# Shaping a nanobody against a Shewanella CesT family chaperone

The target is a CesT family type III secretion system chaperone from Shewanella sp.

Target sequence: MSDSFSGTRSGSFTGTRPLHQQTVSAWISSIGQDRGLPLNLGEDGHCSLQCGDELQCIIEVPADDETQAVFLYIPLLSLPENDAAQLALTKAALELNMFGLETGGSQISLDNRTQHLVLSFAAQVEMLDEELFRQILGDFLDMGVSLHAKFLELSEQSLPSQHIKPATNSIIV

Starting nanobody: EVQLVESGGGLVQAGGSLRLSCVASGIDLDGKLMAWYRQPPGNERDWVATIYNKSIKYADSVKGRFTVSRDNAKNTLYLQMNSLEPEDTATYYCWDRFGDIWGQGTLVTVSS

Predicted complex (target, then binder):
């Protein structure tokens, strides 16, 4: 029984994605249907969706069975070249990680390769269902829009040519 | 500074019930993504249940027998375990996704 099984199963599933990718792909497709959007998990395990007017959220589900995680990313802002502005933004991001991101495990990170501040979330797929995923994704998108606006404002206040009084001299809470 | 402290474990006969508590300090549990995990003797940790806002998901092995609840006034997460089976024997942990923080665990032993 088991001997006849191993080789045949391997070959017949070469084009089939792992169960955790299938699961998240079904959730993404369901969300797309509700919103009238053609959302799909790509063959590379990624899906991009519009977040506000200027942002994209990337859903990533690696095929690697050991992780079996879903990742969410929103690139919030490219870091400015000015050192003082860059310091102000990165300090604010660290402060927000401590006090401002109390919505279930989201974090602001620096993608050093692209020089972007990135909002990120990760969880193992087995601990989620579609209802949880929808709530988490919705809250994550809302947070991304809010943080993008906050960082744009802070970036403008930190530029040397501005005559406008800085709007925030206090810790963002 | 964030701490999660599990309690309520013990020895119980099959078919019995226990209620586990996870008391948090340093964070407010309201609205947090929280989970219960368990580690059977000599095995890896297994996911048991997730709570986010009002939504709760259970592992198939515990669905219908275990109930998660949250008391925000006491900053405490609960796991009510009914109809316990010997396979439920494990150290139970609560987990906070924000800080990737685990409690010390509480041992549940279910005898046949």
């Amino acid at each position: 029984m088991s001997d006849s099984f191993s080789g045949t199963r391997s070959g017949s599933f070469t084009g089939t994605r792992p169960l955790h990718q299938q699961t998240v792909s079904a959730w993404i497709s369901s969300i797309g249907q509700d919103r009238g959007l053609p959302l799909n998990l790509g063959e590379d395990g990624h899906c991009s969706l519009q977040c506000g007017d200027e942002l994209q959220c990337i859903i990533e589900v690696p095929a690697d069975d050991e992780t079996q995680a879903v990742f969410l990313y929103i690139p919030l802002l490219s870091l400015p070249e000015n050192d003082a502005a860059q310091l102000a933004l990165t300090k604010a991001a660290l402060e927000l990680n401590m006090f401002g991101l109390e919505t279930g495990g989201s974090q602001i990170s620096l993608d050093n390769r692209t020089q972007h501040l990135v909002l990120s979330f990760a969880a193992q797929v087995e601990m989620l269902d579609e209802e949880l995923f929808r709530q988490i994704l919705g809250d994550f998108l809302d947070m991304g829009v809010s943080l993008h606006a906050k960082f744009l404002e802070l970036s403008e206040q930190s530029l040397p040519s501005q005559h406008i009084k800085p709007a925030t001299n206090s810790i963002i809470v | 500074e964030v701490q999660l402290v599990e309690s309520g474990g013990g020895l119980v006969q099959a078919g019995g019930s226990l209620r586990l508590s996870c008391v948090a300090s340093g964070i407010d549990l309201d609205g947090k993504l929280m989970a219960w995990y368990r580690q059977p003797p000599g095995n890896e940790r297994d996911w048991v249940a997730t709570i986010y806002n009002k939504s709760i998901k259970y592992a198939d092995s515990v669905k219908g027998r275990f109930t998660v609840s949250r008391d925000n006034a006491k900053n405490t997460l609960y796991l009510q375990m009914n109809s316990l089976e010997p396979e439920d024997t494990a150290t139970y942990y609560c987990w906070d996704r924000f800080g990737d923080i685990w409690g010390q665990g509480t041992l549940v032993t279910v005898s046949s």

The target's site combines a helical stretch (Glu126 to Asp139), a strand (Phe121 to Ala123) and a loop region around Gly105. The nanobody meets it with its framework and its three binding loops, CDR1 to CDR3. Numbering is sequential along each chain and follows no antibody scheme.

All structures and outcomes here are computed, not measured, and real binding may differ. Each round tests swaps on the current lead, the best design so far.

## The binding loops across the site

Problem: How does K32A/L33Y/Y52R/W95I affect the starting design's predicted binding strength?

Solution: Predicted strength falls sharply, and the variant cannot be placed reliably. In the lead, binder Leu33 and Trp95 cover hydrophobic target residues, while Tyr52 hydrogen-bonds to target Asp139. Disturbing these may be costly, but no single swap can be blamed.

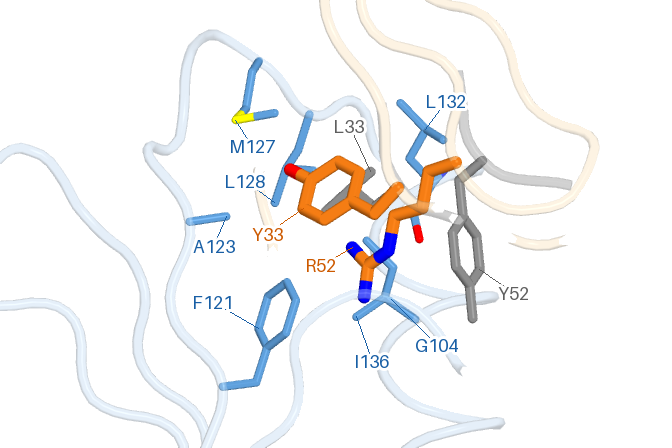
Y52R and L33Y are laid onto the earlier pose near target Phe121, Met127 and Ile136, with old side chains gray, new ones orange and target residues blue. Each close-up shows one of several predicted models, with close polar atoms joined by dashes; the text counts only contacts that most of the models share.

Problem: Is L33N/S55D/R97Q/F98H predicted to bind more strongly?

Solution: No, it is predicted to bind far more weakly, with no dependable pose. Binder Leu33 originally rests against target Phe121 and Ile136, and Phe98 against target Gly105. Making both more polar plausibly hurts, though the other swaps may contribute.

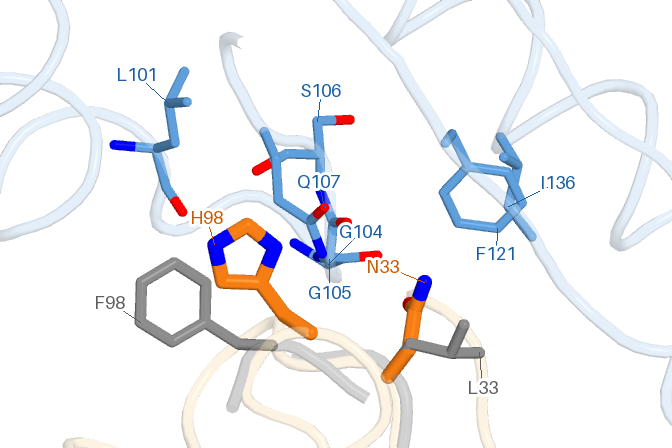
F98H and L33N are laid onto the earlier pose near target Gly105, Phe121 and Ile136.

Problem: Would A35V be preferred over the current lead?

Solution: No, the lead is expected to bind better. Binder Ala35 only grazes target Met127. Valine presses against it, but binder Thr50 and Trp95 lose their packing there, suggesting that the extra bulk displaces useful neighbours.

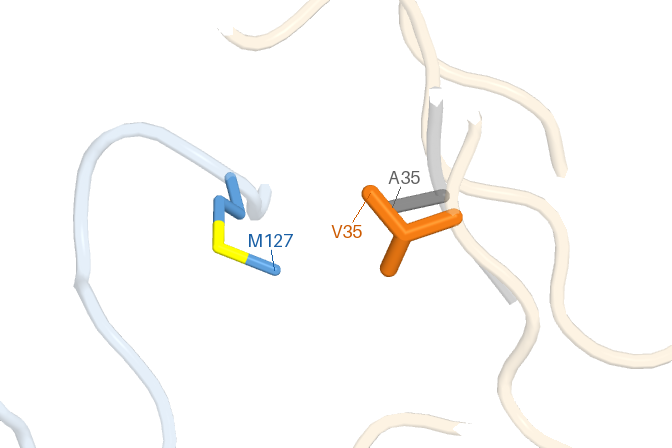
A35V is shown beside target Met127.

Problem: Is predicted binding preserved, improved or reduced after K32H/S55K/K57R/R97Y?

Solution: It is greatly reduced, and no convincing pose emerges. In the lead, binder Lys57 hydrogen-bonds to the backbone of target Glu126 and Leu128, and Arg97 to that of Ala122. Such bonds need precise geometry, which these swaps may upset.

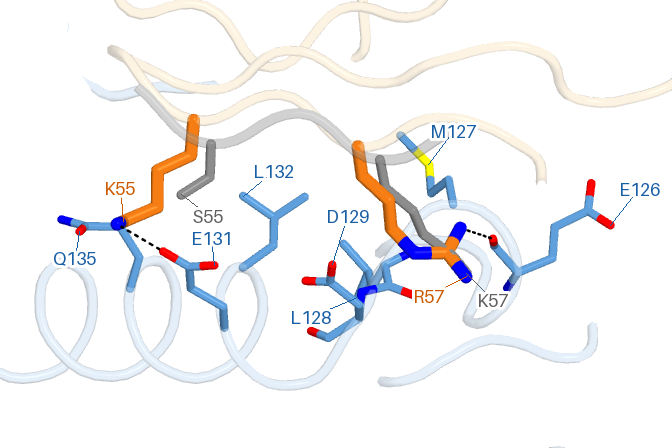
K57R and S55K are shown near target Glu126, Leu128 and Leu132.

Problem: D28T/K32R/S55N/K57E is claimed to be a better binder than the current lead. Agree or disagree?

Solution: Disagree; modelled binding is far worse, and the placement is uncertain. Binder Lys57 lies against target Asp129, near Glu126, so a glutamate there could be repelled, although this round does not isolate it. The starting design remains the lead.

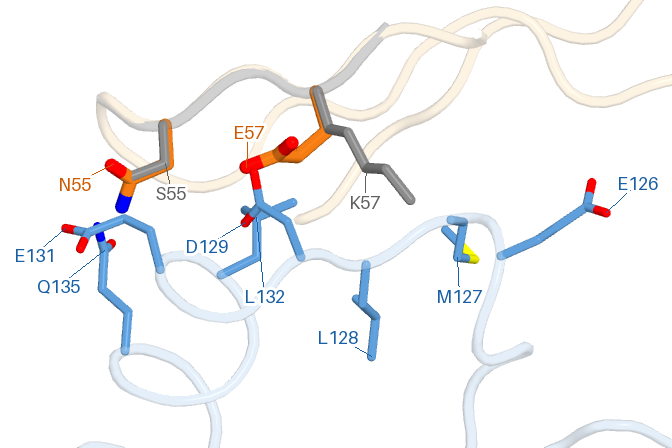
K57E and S55N are laid onto the earlier pose near target Glu126, Asp129 and Gln135.

## CDR2 and the helical face

Problem: Is it correct to say that S55L outperforms the current lead?

Solution: Yes, it is predicted to bind better and becomes the lead. Binder Ser55 touches target Leu132 and hydrogen-bonds to Gln135. Leucine gives up that bond but lies across Glu131, Leu132 and Gln135, whose side-chain carbons probably suit a nonpolar partner. Elsewhere, binder Phe98 gains contact with target Met98 and Phe99.

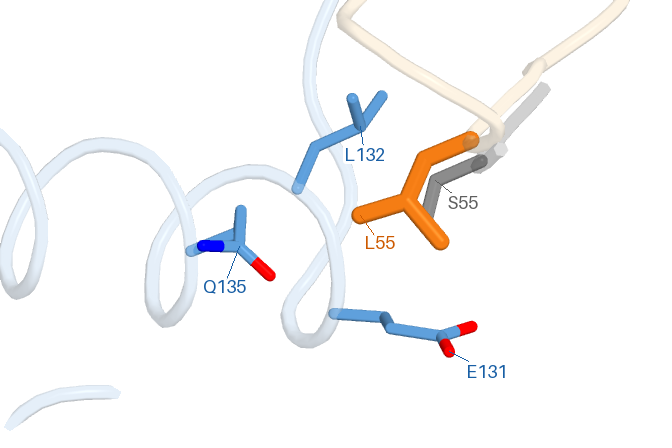
S55L is shown with target Glu131, Leu132 and Gln135.

Problem: What does G31F/K32R/L33V/Y52F do to predicted binding strength?

Solution: It drops steeply, leaving no trustworthy pose. Phenylalanine lacks the hydroxyl that binder Tyr52 can offer target Asp139, and valine has less reach than Leu33 toward target Phe121 and Met127. Either could matter, as could the swaps at 31 and 32.

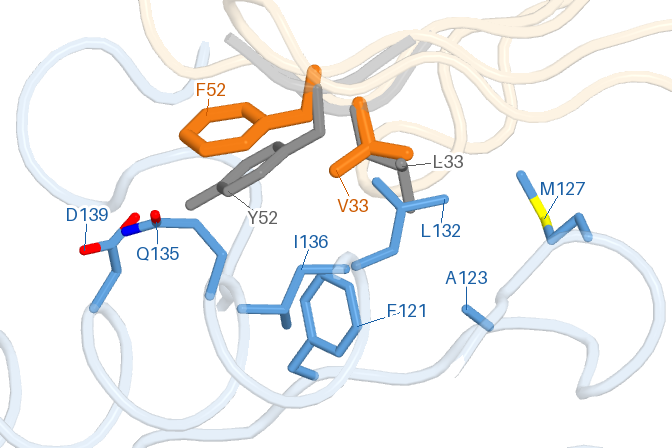
Y52F and L33V are laid onto the earlier pose near target Phe121, Met127 and Asp139.

Problem: Is T50L predicted to bind more strongly?

Solution: No, predicted binding is far weaker, and the complex has no clear arrangement. Binder Thr50 nestles against target Met127 and Leu132 and hydrogen-bonds to the Met127 backbone. Leucine is larger and has no hydroxyl, so it probably crowds this spot and forfeits the bond.

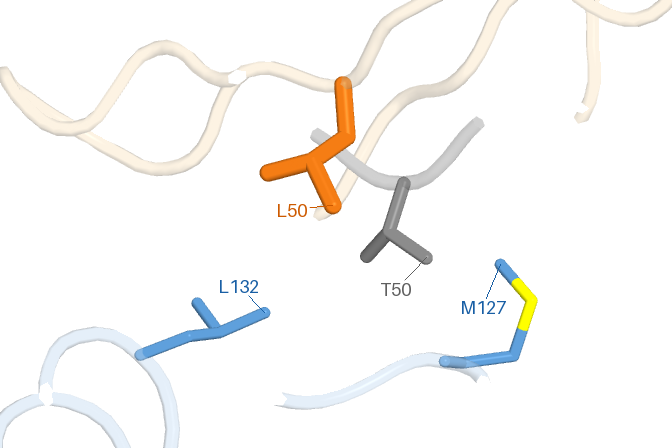
T50L is shown with target Met127 and Leu132.

Problem: Would L55R be preferred for engaging the target?

Solution: No, the current lead is predicted to bind better. Arginine still touches target Glu131 and Leu132 but loses Gln135, and binder Phe98 parts from target Phe99. No salt bridge to Glu131 appears, so the charge seems to offer little compensation.

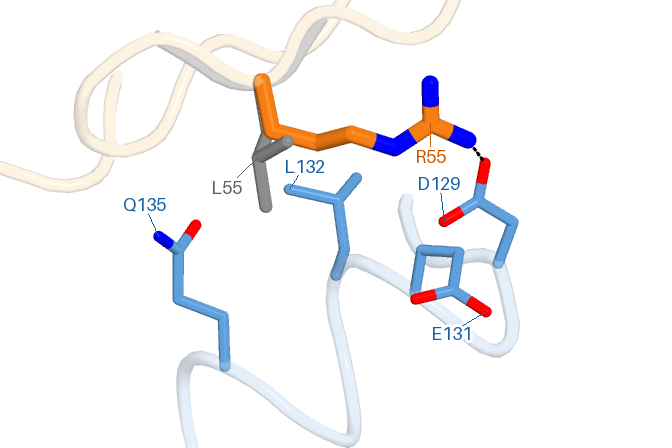
L55R is shown with target Asp129, Glu131, Leu132 and Gln135.

Problem: Does L55D preserve, improve or reduce predicted binding?

Solution: It reduces it. The nanobody adopts a different pose, with its Asp55 hydrogen-bonded to target Ser78 and leucine's helix contacts gone. A carboxylate may be unwelcome beside the target's acidic Glu131 and nonpolar Leu132. Leu55 stays.

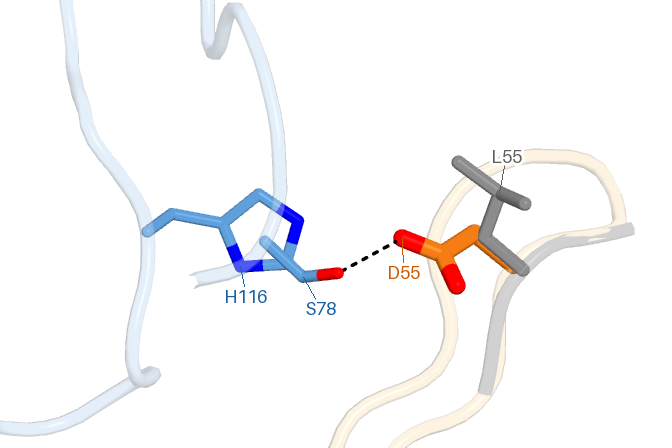
L55D is shown near target Ser78 and His116, with the old binder laid onto the new pose.

Problem: Suppose N53R is called a better binder than the current lead. Agree or disagree?

Solution: Agree; computed binding improves, and the swap joins S55L in the lead. Binder Asn53 only brushes target Gln135 and Asp139. The longer, positive arginine lies along Gln135 and forms a salt bridge with Asp139, which likely explains the gain.

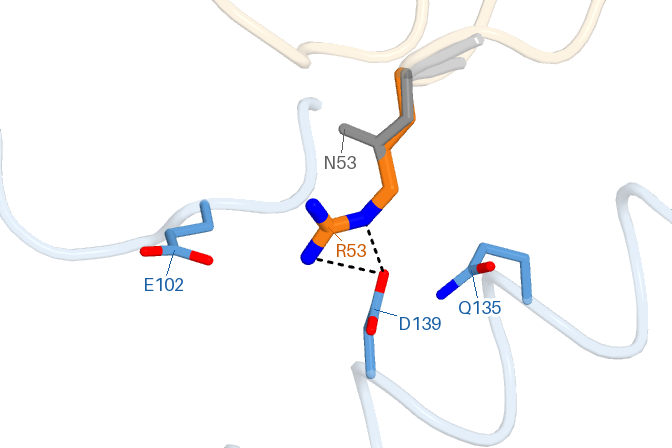
N53R is shown with target Glu102, Gln135 and Asp139.

## The loop region, helix and strand

Problem: Is it correct that G99L outperforms the current lead?

Solution: No, predicted binding is on par, and the lead is unchanged. Neither glycine nor leucine at this CDR3 position keeps a steady hold on the target, though binder Phe98 gains contact with target Ser106.

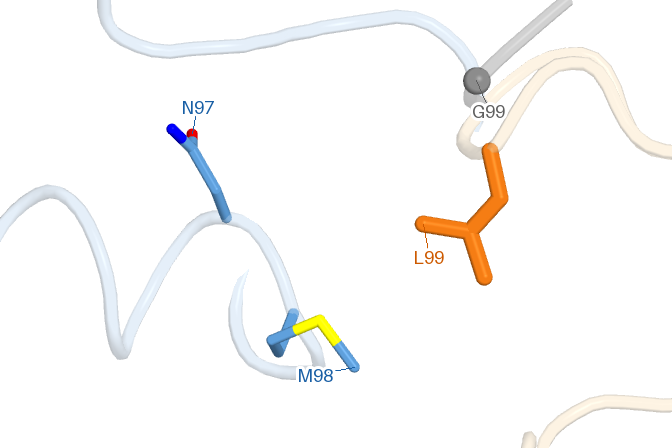
G99L is shown near target Asn97 and Met98.

Problem: What is the impact of Y52S on predicted binding strength?

Solution: It decreases greatly, and no reliable pose remains. Binder Tyr52 spans target Thr103, Gln135, Ile136 and Asp139, hydrogen-bonding to the last. Serine keeps a hydroxyl, so the ring's surface and reach appear important.

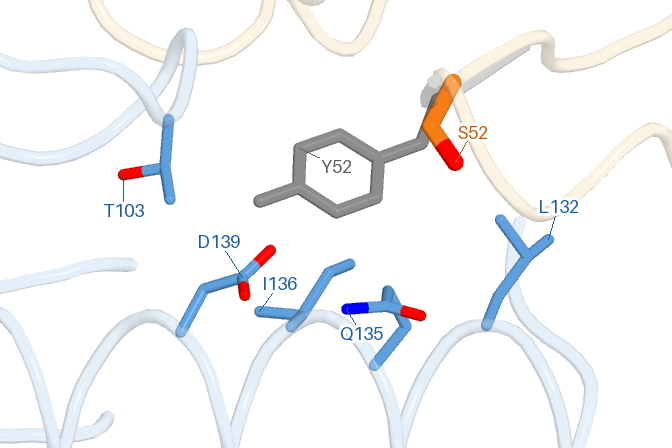
Y52S is laid onto the earlier pose near target Thr103, Gln135, Ile136 and Asp139.

Problem: Is K32R/I56T/R97N/G99L predicted to bind more strongly?

Solution: Yes, and all four swaps enter the lead. Binder Arg32 hydrogen-bonds to the backbone of target Phe99, whereas Lys32 bonds to that of Leu101. Binder Leu99, Val2 and Phe98 also gather against target Phe99. Binder Asn97 sheds arginine's packing but keeps the bond to target Ala122, and Thr56 just skims target Asp129. Enclosing the Phe99 ring may drive the gain, but no swap earns sole credit, and G99L alone makes no clear difference.

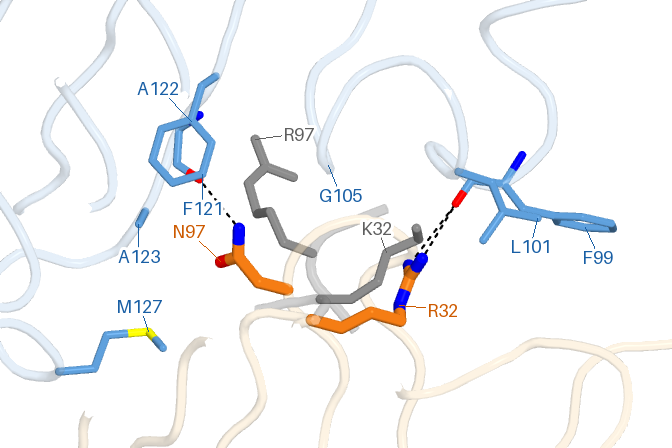
R97N and K32R are shown with target Phe99, Leu101 and Ala122.

Problem: Would N97I be preferred over the current lead?

Solution: No, the lead is expected to bind better. Isoleucine touches target Ala123 but loses the hydrogen bond to the Ala122 backbone. Binder Val2, Arg32 and Phe98 also lose their contacts with target Phe99, which a new bond from binder Tyr37 to target Gln124 apparently cannot offset.

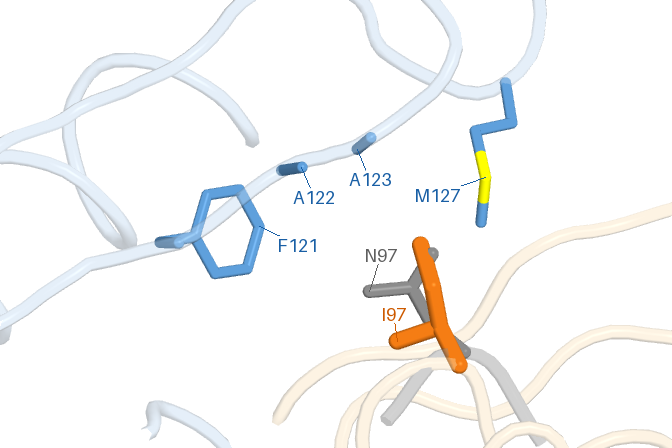
N97I is shown with target Phe121, Ala122 and Ala123.

Problem: Is predicted binding preserved, improved or reduced following N97W?

Solution: It is reduced. Tryptophan keeps the bond to target Ala122 and adds packing on Gly105, Phe121 and Ala122. However, binder Arg32 loses its bond to target Phe99, and binder Phe98 leaves target Gln107. As with isoleucine, a bulkier residue seems to unsettle neighbouring contacts.

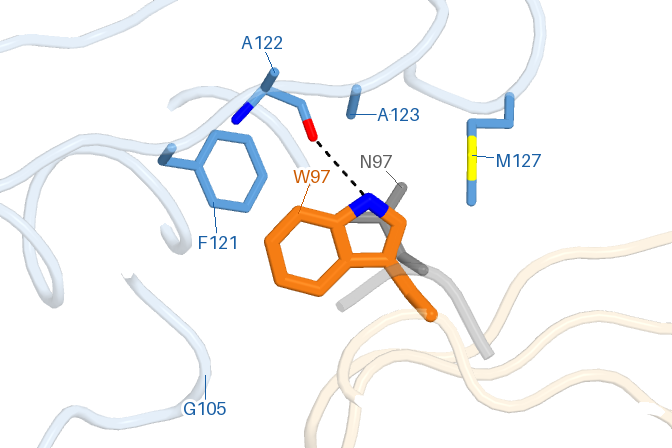
N97W is shown with target Gly105, Phe121 and Ala122.

## The whole interface

The best design carries K32R/N53R/S55L/I56T/R97N/G99L. It is predicted to bind far better than the start, with a confidently modelled interface.

Final sequence: EVQLVESGGGLVQAGGSLRLSCVASGIDLDGRLMAWYRQPPGNERDWVATIYRKLTKYADSVKGRFTVSRDNAKNTLYLQMNSLEPEDTATYYCWDNFLDIWGQGTLVTVSS

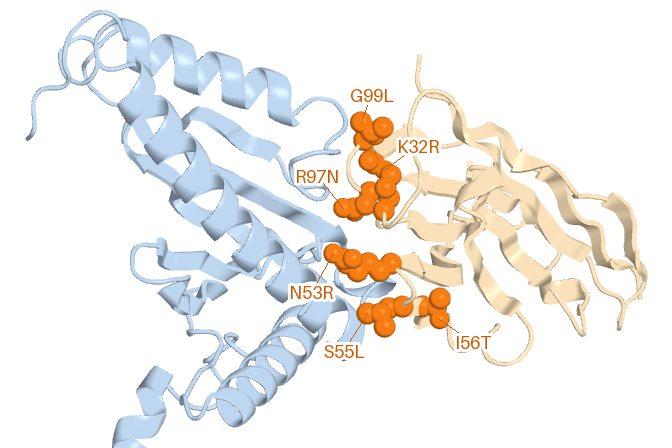
The final complex shows the target in pale blue and the binder in pale orange, with side chains that differ from the start as orange spheres.

The predictions favor surrounding target Met127 with binder Leu33, Trp47, Trp95 and a small, hydrogen-bonding Thr50. Along the helical stretch, they favor aromatic Tyr52 and positive Arg53 facing target Asp139, nonpolar Leu55 over target Leu132, and Lys57 reaching the target backbone. They also favor a compact, polar Asn97 at the strand, with binder Val2, Ile27, Phe98 and Leu99 around target Phe99 and Arg32 bonded to its backbone.

They disfavor extra bulk at binder positions 35 and 50, loss of the ring at 52, either charge in place of Leu55, and large hydrophobic residues at 97. Changing several established contacts together usually costs the modelled pose.